# Tuning a nanobody against a DUF4249 family protein

The surface this nanobody covers on its target, a DUF4249 family protein from Bacteroidota, is made mostly of loops. A neighboring leucine and phenylalanine offer a hydrophobic patch, surrounded by lysines, an arginine, a glutamate and small polar residues.

Target sequence: MKHYLIIFLSCFFISCDPEENDLGPNFIDPNPNDVEIRIKNKTSYLLDSVYINTSGGESLYGNLSLFERSSYSSFRFAYPIFNIKFKVAEKKFSYTPASYDGEEKIANGKYTLEISEIDTSAISFSYFLNED

Starting nanobody: QVQLVESGGGLVQAGGSLRLSCAASGYTSNILVIGWFRQAPGKEREGVAAMELSDGEILYADSVKGRFTISRDKGKNTVYLQMDSLKPEDTATYYCAAEVRLSGGGTEYQWGQGTQVTVSS

Here is the predicted structure of the unmutated complex.
Amino acid sequence: MKHYLIIFLSCFFISCDPEENDLGPNFIDPNPNDVEIRIKNKTSYLLDSVYINTSGGESLYGNLSLFERSSYSSFRFAYPIFNIKFKVAEKKFSYTPASYDGEEKIANGKYTLEISEIDTSAISFSYFLNED
Amino acid sequence: QVQLVESGGGLVQAGGSLRLSCAASGYTSNILVIGWFRQAPGKEREGVAAMELSDGEILYADSVKGRFTISRDKGKNTVYLQMDSLKPEDTATYYCAAEVRLSGGGTEYQWGQGTQVTVSS
């Protein structure tokens, strides 16, 4: 993407000191790092079959009780929004982004997806993606 | 490992009160969340109340809000559940449970043996 070249130019503008590896001023090798995401249940419900798909991968996290955090799963990339699915007492909850147009991939690193504010009558929930 | 021992269960009439205690021992510095769950015969285990130890944030199940209070004795690694205005539907085995950090960054719940609470009409 041409946007990534702009990012490298900004790093060069900030005067990141060049290394003797001669990949050019401020050039950074393709980043092998992954986006790591874990789930935290901030609700009073047992979350069953928690699943996400970031377009950069998918993962099944299983069951999560009150305040429980999952292990991290690794993804090639993610956007700030992505597909989320789980069940509460056999009721299915999901969020599927309509599109990723205009979204930029989040930086490689560790994140916690907090699930909160479940309404089992409206079949709705809130979520928030925290950088760790 | 963490060991959790519950006490304080028993038989009480509707409208009464009980206080459950959970003594935690072992590698308690690895505890991230500690709380109470319950399971009635033929039902799934459900969360009742829990506390995140890093910041003291507390959650209650909607069915117990305003009647139950979770608290902690910081000096003794003891967590309490004060149960007031008890109802027959509160009848269950109550478990103390802790979310414990594992090597490698994951967590798991570790559970106590359970204590029976029976609320009669």

Residues are numbered sequentially along each chain, without an antibody numbering scheme. All structures and binding effects here are computed, not measured. Each candidate is compared with the template, the best design so far.

## Glu99 to Asp and Tyr109 to Arg

What do a shorter acid and a new positive charge do in CDR3?

Prediction: The pair is computed to be favorable and becomes the template. Glu99 lay against target Glu68 and Arg69, hydrogen-bonding to the latter's backbone, whereas Asp99 only grazes the target. Arg109 keeps the tyrosine's bond to the target's Leu66 backbone and adds one to Ser65. Elsewhere, binder Glu52 meets target Phe67, and binder Asp62 bonds to target Tyr45. Arginine may suit a polar site near Glu68, though either mutation could be responsible.

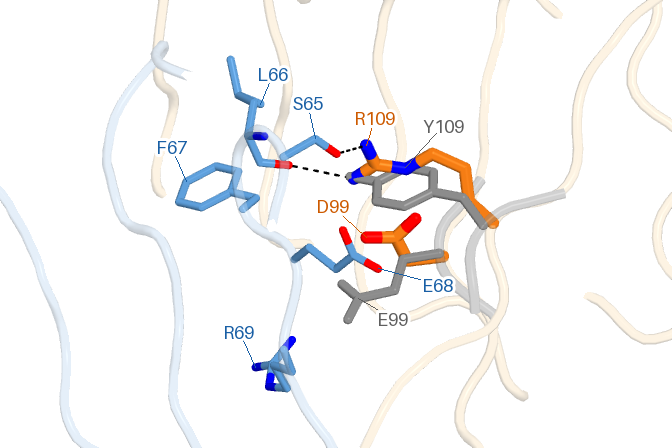
Tyr109 to Arg and Glu99 to Asp beside target Ser65 through Arg69, with old side chains gray, new ones orange and target residues blue. In every panel, a dashed line is a polar contact in that particular model; the text follows the consensus of the predictions, so the two can differ.

## Gly106 to Ser and Arg109 to Tyr

How does CDR3 fare with a serine and its original tyrosine?

Prediction: This candidate is computed to be unfavorable. Tyr109 rests against target Ser65 and Glu68 but lacks arginine's hydrogen bond to Ser65. Ser106 loses glycine's faint contacts, and binder Leu32, Glu52 and Asp62 each give up contact too. This fits a preference for Arg109 without isolating it.

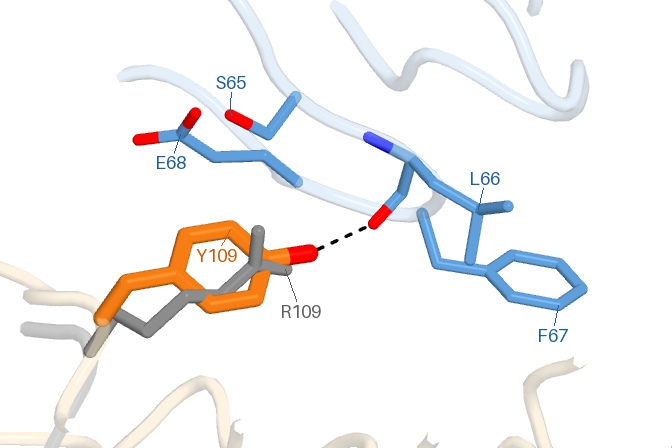
Arg109 to Tyr near target Ser65, Leu66, Phe67 and Glu68.

## Ile58 to Phe, Asp99 to Gly and Gly104 to Asp

What happens when CDR2 gains a ring and a CDR3 acid changes place?

Prediction: The combination is computed to be unfavorable. Asp104 hydrogen-bonds to target Ser71, replacing a backbone bond to Tyr72. Phe58 only brushes target Phe67, as isoleucine did, and Gly99 makes no lasting contact. Losses at binder Leu32, Glu57 and Asp62 may outweigh the new bond.

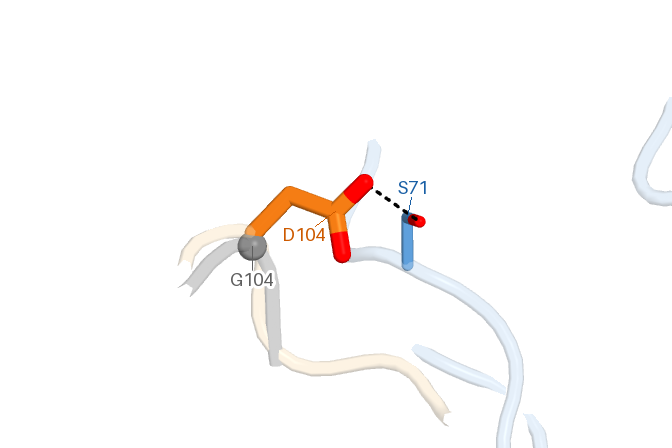
Gly104 to Asp beside target Ser71.

## Val33 to Thr, Ala50 to Pro and Glu52 to Asn

How does the nanobody respond to changing three residues that face target Phe67?

Prediction: The effect is computed to be neutral, so the template stays. The nanobody adopts a different pose, with Thr33 bonding to target Ser65 and Pro50 lying against Ser44 and Leu66. Asn52 trades salt bridges with target Lys40 and Arg69 for a bond to the Leu66 backbone. The new arrangement may offset the lost charge pairing.

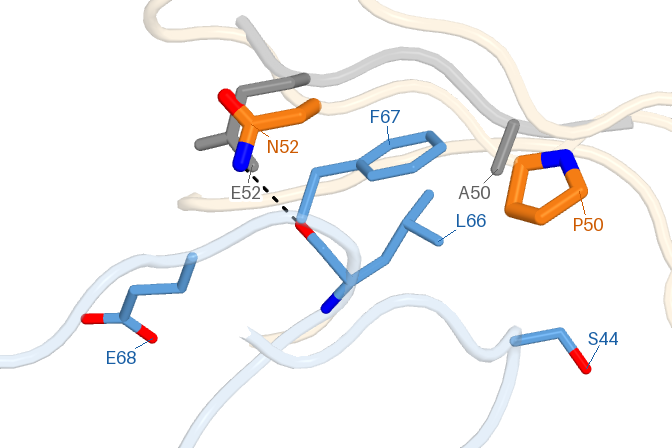
Glu52 to Asn and Ala50 to Pro near target Ser44, Leu66, Phe67 and Glu68, with the old binder overlaid on the new pose.

## Gly104 to Thr and Gly106 to Asp

What comes of giving two CDR3 glycines side chains?

Prediction: Together they are computed to be favorable, and both enter the template. Asp106 settles against target Ser71, which glycine only skimmed, while Thr104 gives up the backbone bond to target Tyr72. Replacing glycines may stiffen the loop, but the contacts alone do not explain the gain.

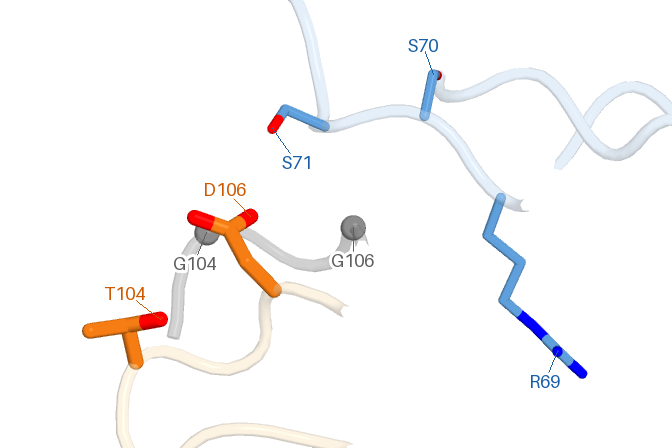
Gly106 to Asp and Gly104 to Thr near target Arg69, Ser70 and Ser71.

## Glu57 to Lys, Asp99 to Glu and Arg109 to Glu

What follows from two charge reversals and a longer acid?

Prediction: The result is computed to be strongly unfavorable, with no reliable binding pose. In the template, Glu57 forms a salt bridge with target Lys42, and Arg109 bonds to target Ser65 and Leu66. Lys57 would likely repel Lys42, while both new glutamates would sit near the target's acidic Glu68.

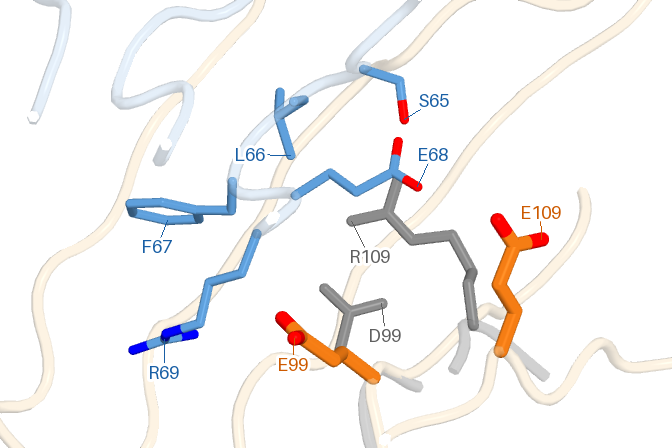
Arg109 to Glu and Asp99 to Glu, overlaid on the template's pose near target Ser65 through Arg69.

## Leu32 to Gly, Leu59 to Phe and Arg109 to Glu

How does shrinking one leucine and enlarging another combine with an acid at 109?

Prediction: These mutations are computed to be highly unfavorable, leaving the pose uncertain. Glycine removes the side chain that leaned on target Arg69. Leu59 sat among target Lys42, Thr43, Leu66 and Phe67, where a rigid ring may not fit. Glu109 again removes arginine's hydrogen-bond donors.

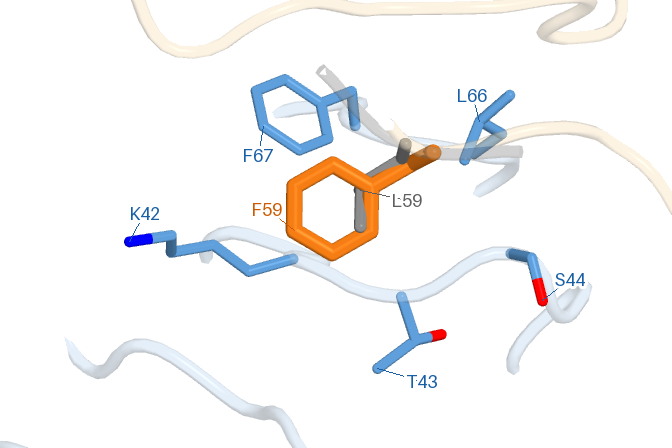
Leu59 to Phe among target Lys42, Thr43, Ser44, Leu66 and Phe67.

## Ala50 to Tyr and Glu52 to Ala

What if CDR2 gains bulk at one position and sheds charge at another?

Prediction: The exchange is computed to be strongly unfavorable, and no convincing complex emerges. Ala50 nestles against target Leu66 and Phe67, probably leaving little room for tyrosine. Ala52 cannot reproduce glutamate's pairing with target Lys40 and Arg69.

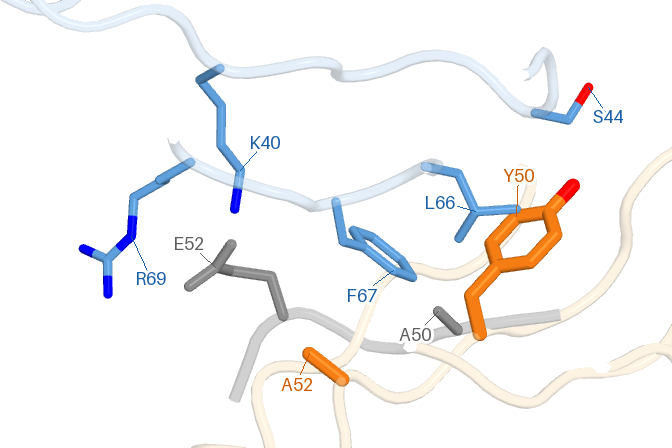
Ala50 to Tyr and Glu52 to Ala near target Lys40, Leu66, Phe67 and Arg69.

## Ala50 to Ser, Thr107 to Val and Arg109 to Ser

How do two serines and a valine affect CDR2 and CDR3?

Prediction: This trio is computed to be very unfavorable, without a dependable pose. Ser50 would bring a hydroxyl to the target's hydrophobic Leu66 and Phe67, and Ser109 is probably too short to replace arginine's bonds. Thr107 had only slight contact with target Arg69, so valine's role is unclear.

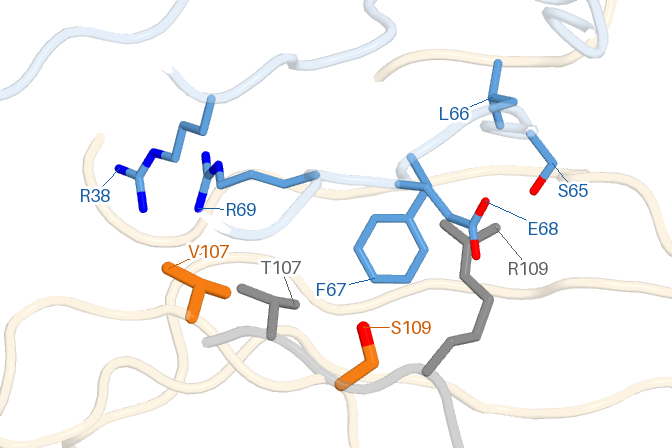
Thr107 to Val and Arg109 to Ser near target Arg38 and Ser65 through Arg69.

## Leu32 to Ile, Leu59 to Phe and Asp99 to Lys

What do reshaped hydrophobic residues and a CDR3 lysine bring?

Prediction: The set is computed to be strongly unfavorable, and its placement is unresolved. Phe59 may again crowd the space beside target Leu66 and Phe67. Ile32 changes the shape that met target Arg69, and Lys99, replacing a lightly engaged acid, could repel that arginine.

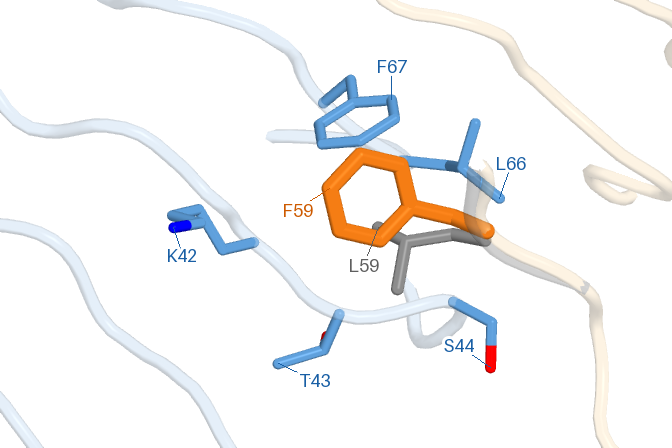
Leu59 to Phe, overlaid on the template's pose near target Lys42, Thr43, Leu66 and Phe67.

## Leu53 to Ile and Ile58 to Trp

Do two CDR2 positions without stable target contacts matter?

Prediction: Changing them is computed to be unfavorable. Ile53 stays off the target and Trp58 just reaches target Phe67, while binder Glu57 loses touch with that ring. These small shifts do not clearly explain the decline.

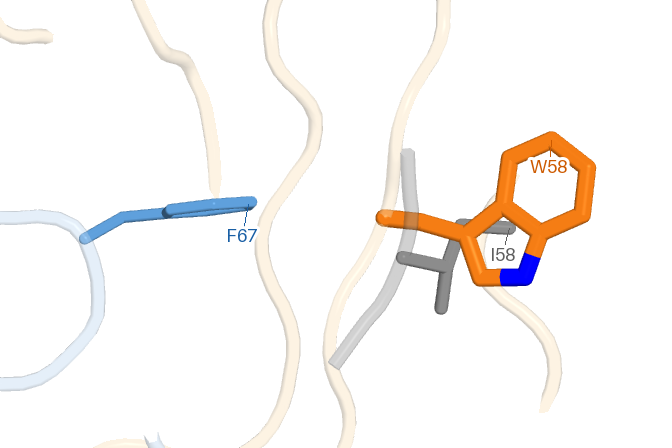
Ile58 to Trp beside target Phe67.

## Glu52 to Asn and Glu57 to Lys

What happens when one CDR2 acid turns neutral and another positive?

Prediction: A large unfavorable effect is computed, with no trustworthy pose. These glutamates paired with target Lys40, Arg69 and Lys42. Asn52 was tolerated earlier with other partners and another pose, so repulsion from Lys57, or losing both acids together, is the likelier cause.

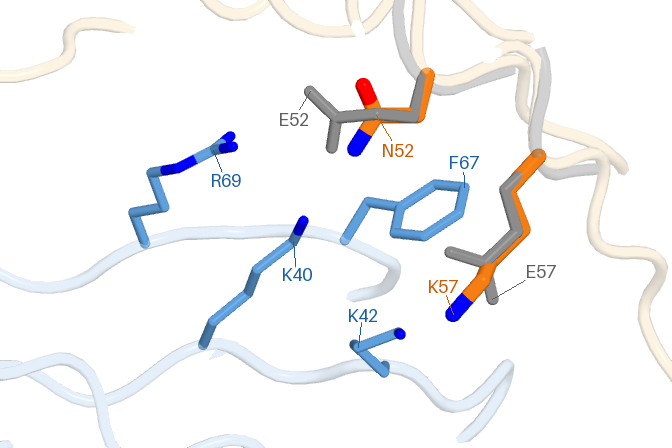
Glu52 to Asn and Glu57 to Lys, overlaid on the template's pose near target Lys40, Lys42, Phe67 and Arg69.

## Val33 to Ile, Leu59 to Arg and Thr107 to Val

How does a CDR2 arginine fare alongside two hydrophobic substitutions?

Prediction: This candidate is computed to be highly unfavorable and cannot be placed with confidence. Arg59 would put a long, positive side chain where leucine touched target Lys42. Ile33 may crowd target Phe67, while Val107 alters only a marginal contact.

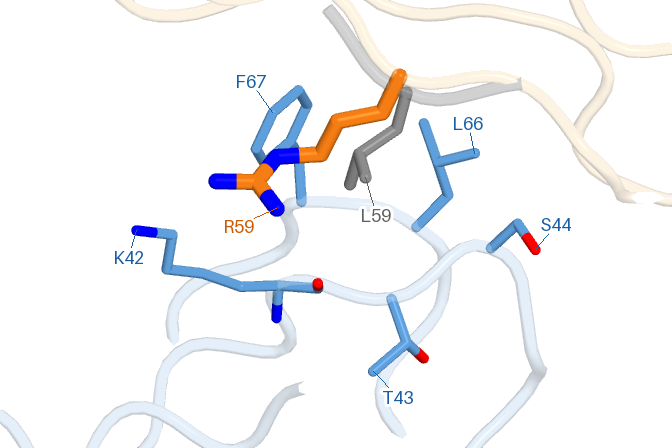
Leu59 to Arg, overlaid on the template's pose near target Lys42, Thr43, Leu66 and Phe67.

## Val33 to Tyr and Glu52 to Asp

What do a CDR1 ring and a shorter CDR2 acid change?

Prediction: The pair is computed to be strongly unfavorable, with the binding mode undetermined. Both original residues touch target Phe67. Tyrosine may be too large there, and aspartate, despite keeping the charge, may fall short of target Lys40 and Arg69.

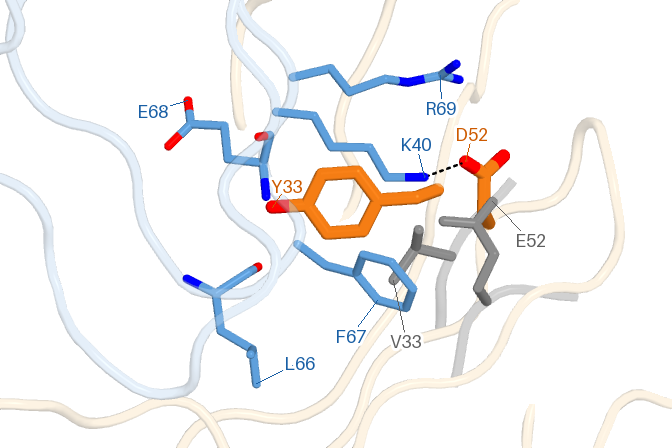
Val33 to Tyr and Glu52 to Asp near target Lys40, Leu66, Phe67 and Arg69.

## Val33 to Glu and Arg109 to Glu

What is the effect of adding acids to CDR1 and CDR3?

Prediction: They are computed to be very unfavorable, giving no credible pose. Glu33 would press a charge against target Phe67 in place of valine's nonpolar surface. Glu109 would replace the donor to target Ser65 and Leu66 and might repel Glu68.

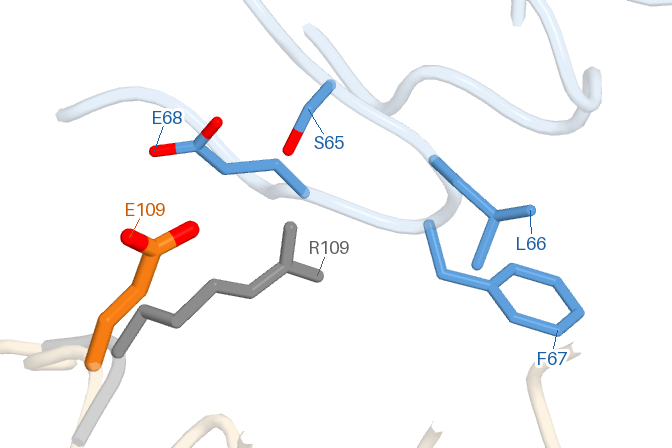
Arg109 to Glu, overlaid on the template's pose near target Ser65 through Glu68.

## Ile34 to Val, Ile58 to Trp and Leu59 to Ala

What happens when tryptophan arrives with two smaller side chains?

Prediction: The combination is computed to be favorable and becomes the template. Ala59 keeps leucine's contacts with target Thr43 and Phe67 but drops Lys42 and Leu66. Trp58 grazes target Phe67, and position 34 remains off the interface. Trp58 appeared in an unfavorable candidate earlier, so relief of crowding at 59 is a plausible, unproven explanation.

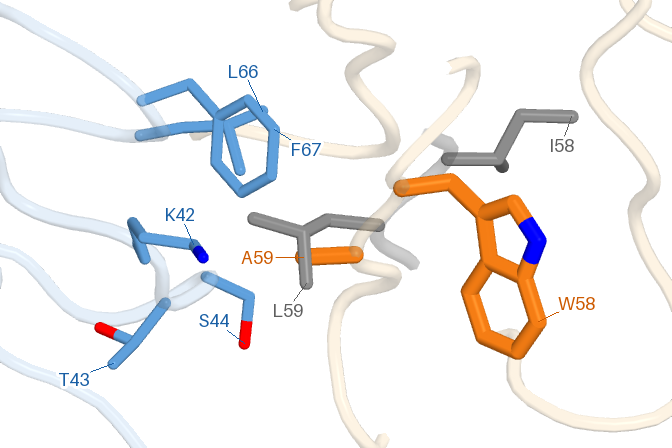
Leu59 to Ala and Ile58 to Trp near target Lys42, Thr43, Leu66 and Phe67.

## Glu57 to Lys and Ala59 to Leu

How does restoring leucine combine with a CDR2 charge reversal?

Prediction: This change is computed to be strongly unfavorable, with no reliable pose. Lys57 removes the salt bridge to target Lys42, and Leu59 adds bulk beside target Thr43 and Phe67. Earlier templates accommodated leucine, which makes lysine the stronger suspect.

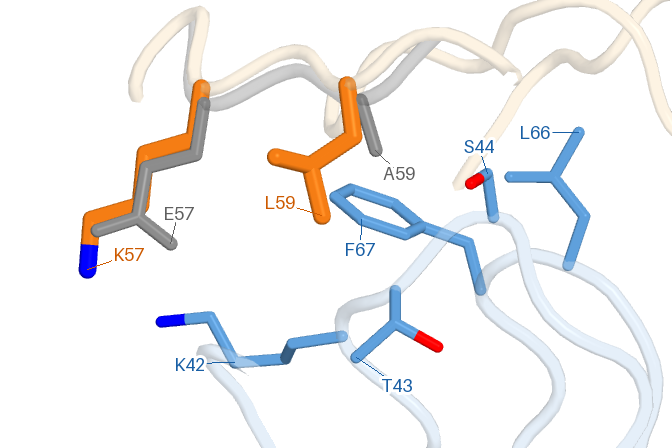
Ala59 to Leu and Glu57 to Lys, overlaid on the template's pose near target Lys42, Thr43, Leu66 and Phe67.

## What this target wants from a binder

The best design carries Val34, Trp58, Ala59, Asp99, Thr104, Asp106 and Arg109. It is computed to be far more favorable than the start, with a confidently modelled interface.

Final nanobody: QVQLVESGGGLVQAGGSLRLSCAASGYTSNILVVGWFRQAPGKEREGVAAMELSDGEWAYADSVKGRFTISRDKGKNTVYLQMDSLKPEDTATYYCAADVRLSTGDTERQWGQGTQVTVSS

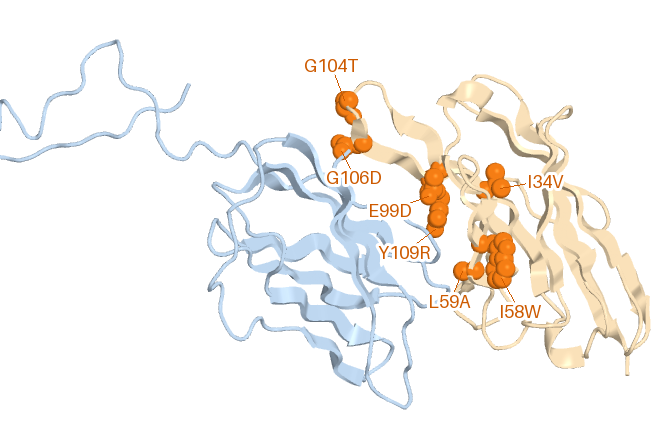
The final complex, with the target pale blue, the binder pale orange and side chains that differ from the start as orange spheres.

The predictions favor a close nonpolar fit around target Leu66 and Phe67, supplied by the binder's small Val33, Ala50 and Ala59 and its framework Phe37. Beside this patch they favor acids, with binder Glu52 pairing with target Lys40 and Arg69, and Glu57 with Lys42. At binder position 109 they favor arginine, which bonds to target Ser65 and the Leu66 backbone and lies against Glu68.

Around the rim, binder Leu32 meets target Arg69 and Asp106 meets Ser71. Binder Asp62 hydrogen-bonds to target Tyr45, while the backbones of binder Tyr60 and Gly105 bond to target Ser44 and Arg38, respectively.

Because mutations always came in groups, individual preferences remain inferences. The predictions argue against aromatic rings at binder positions 33, 50 and 59, positive charge at 57 or 59, and an acid at 33 or 109.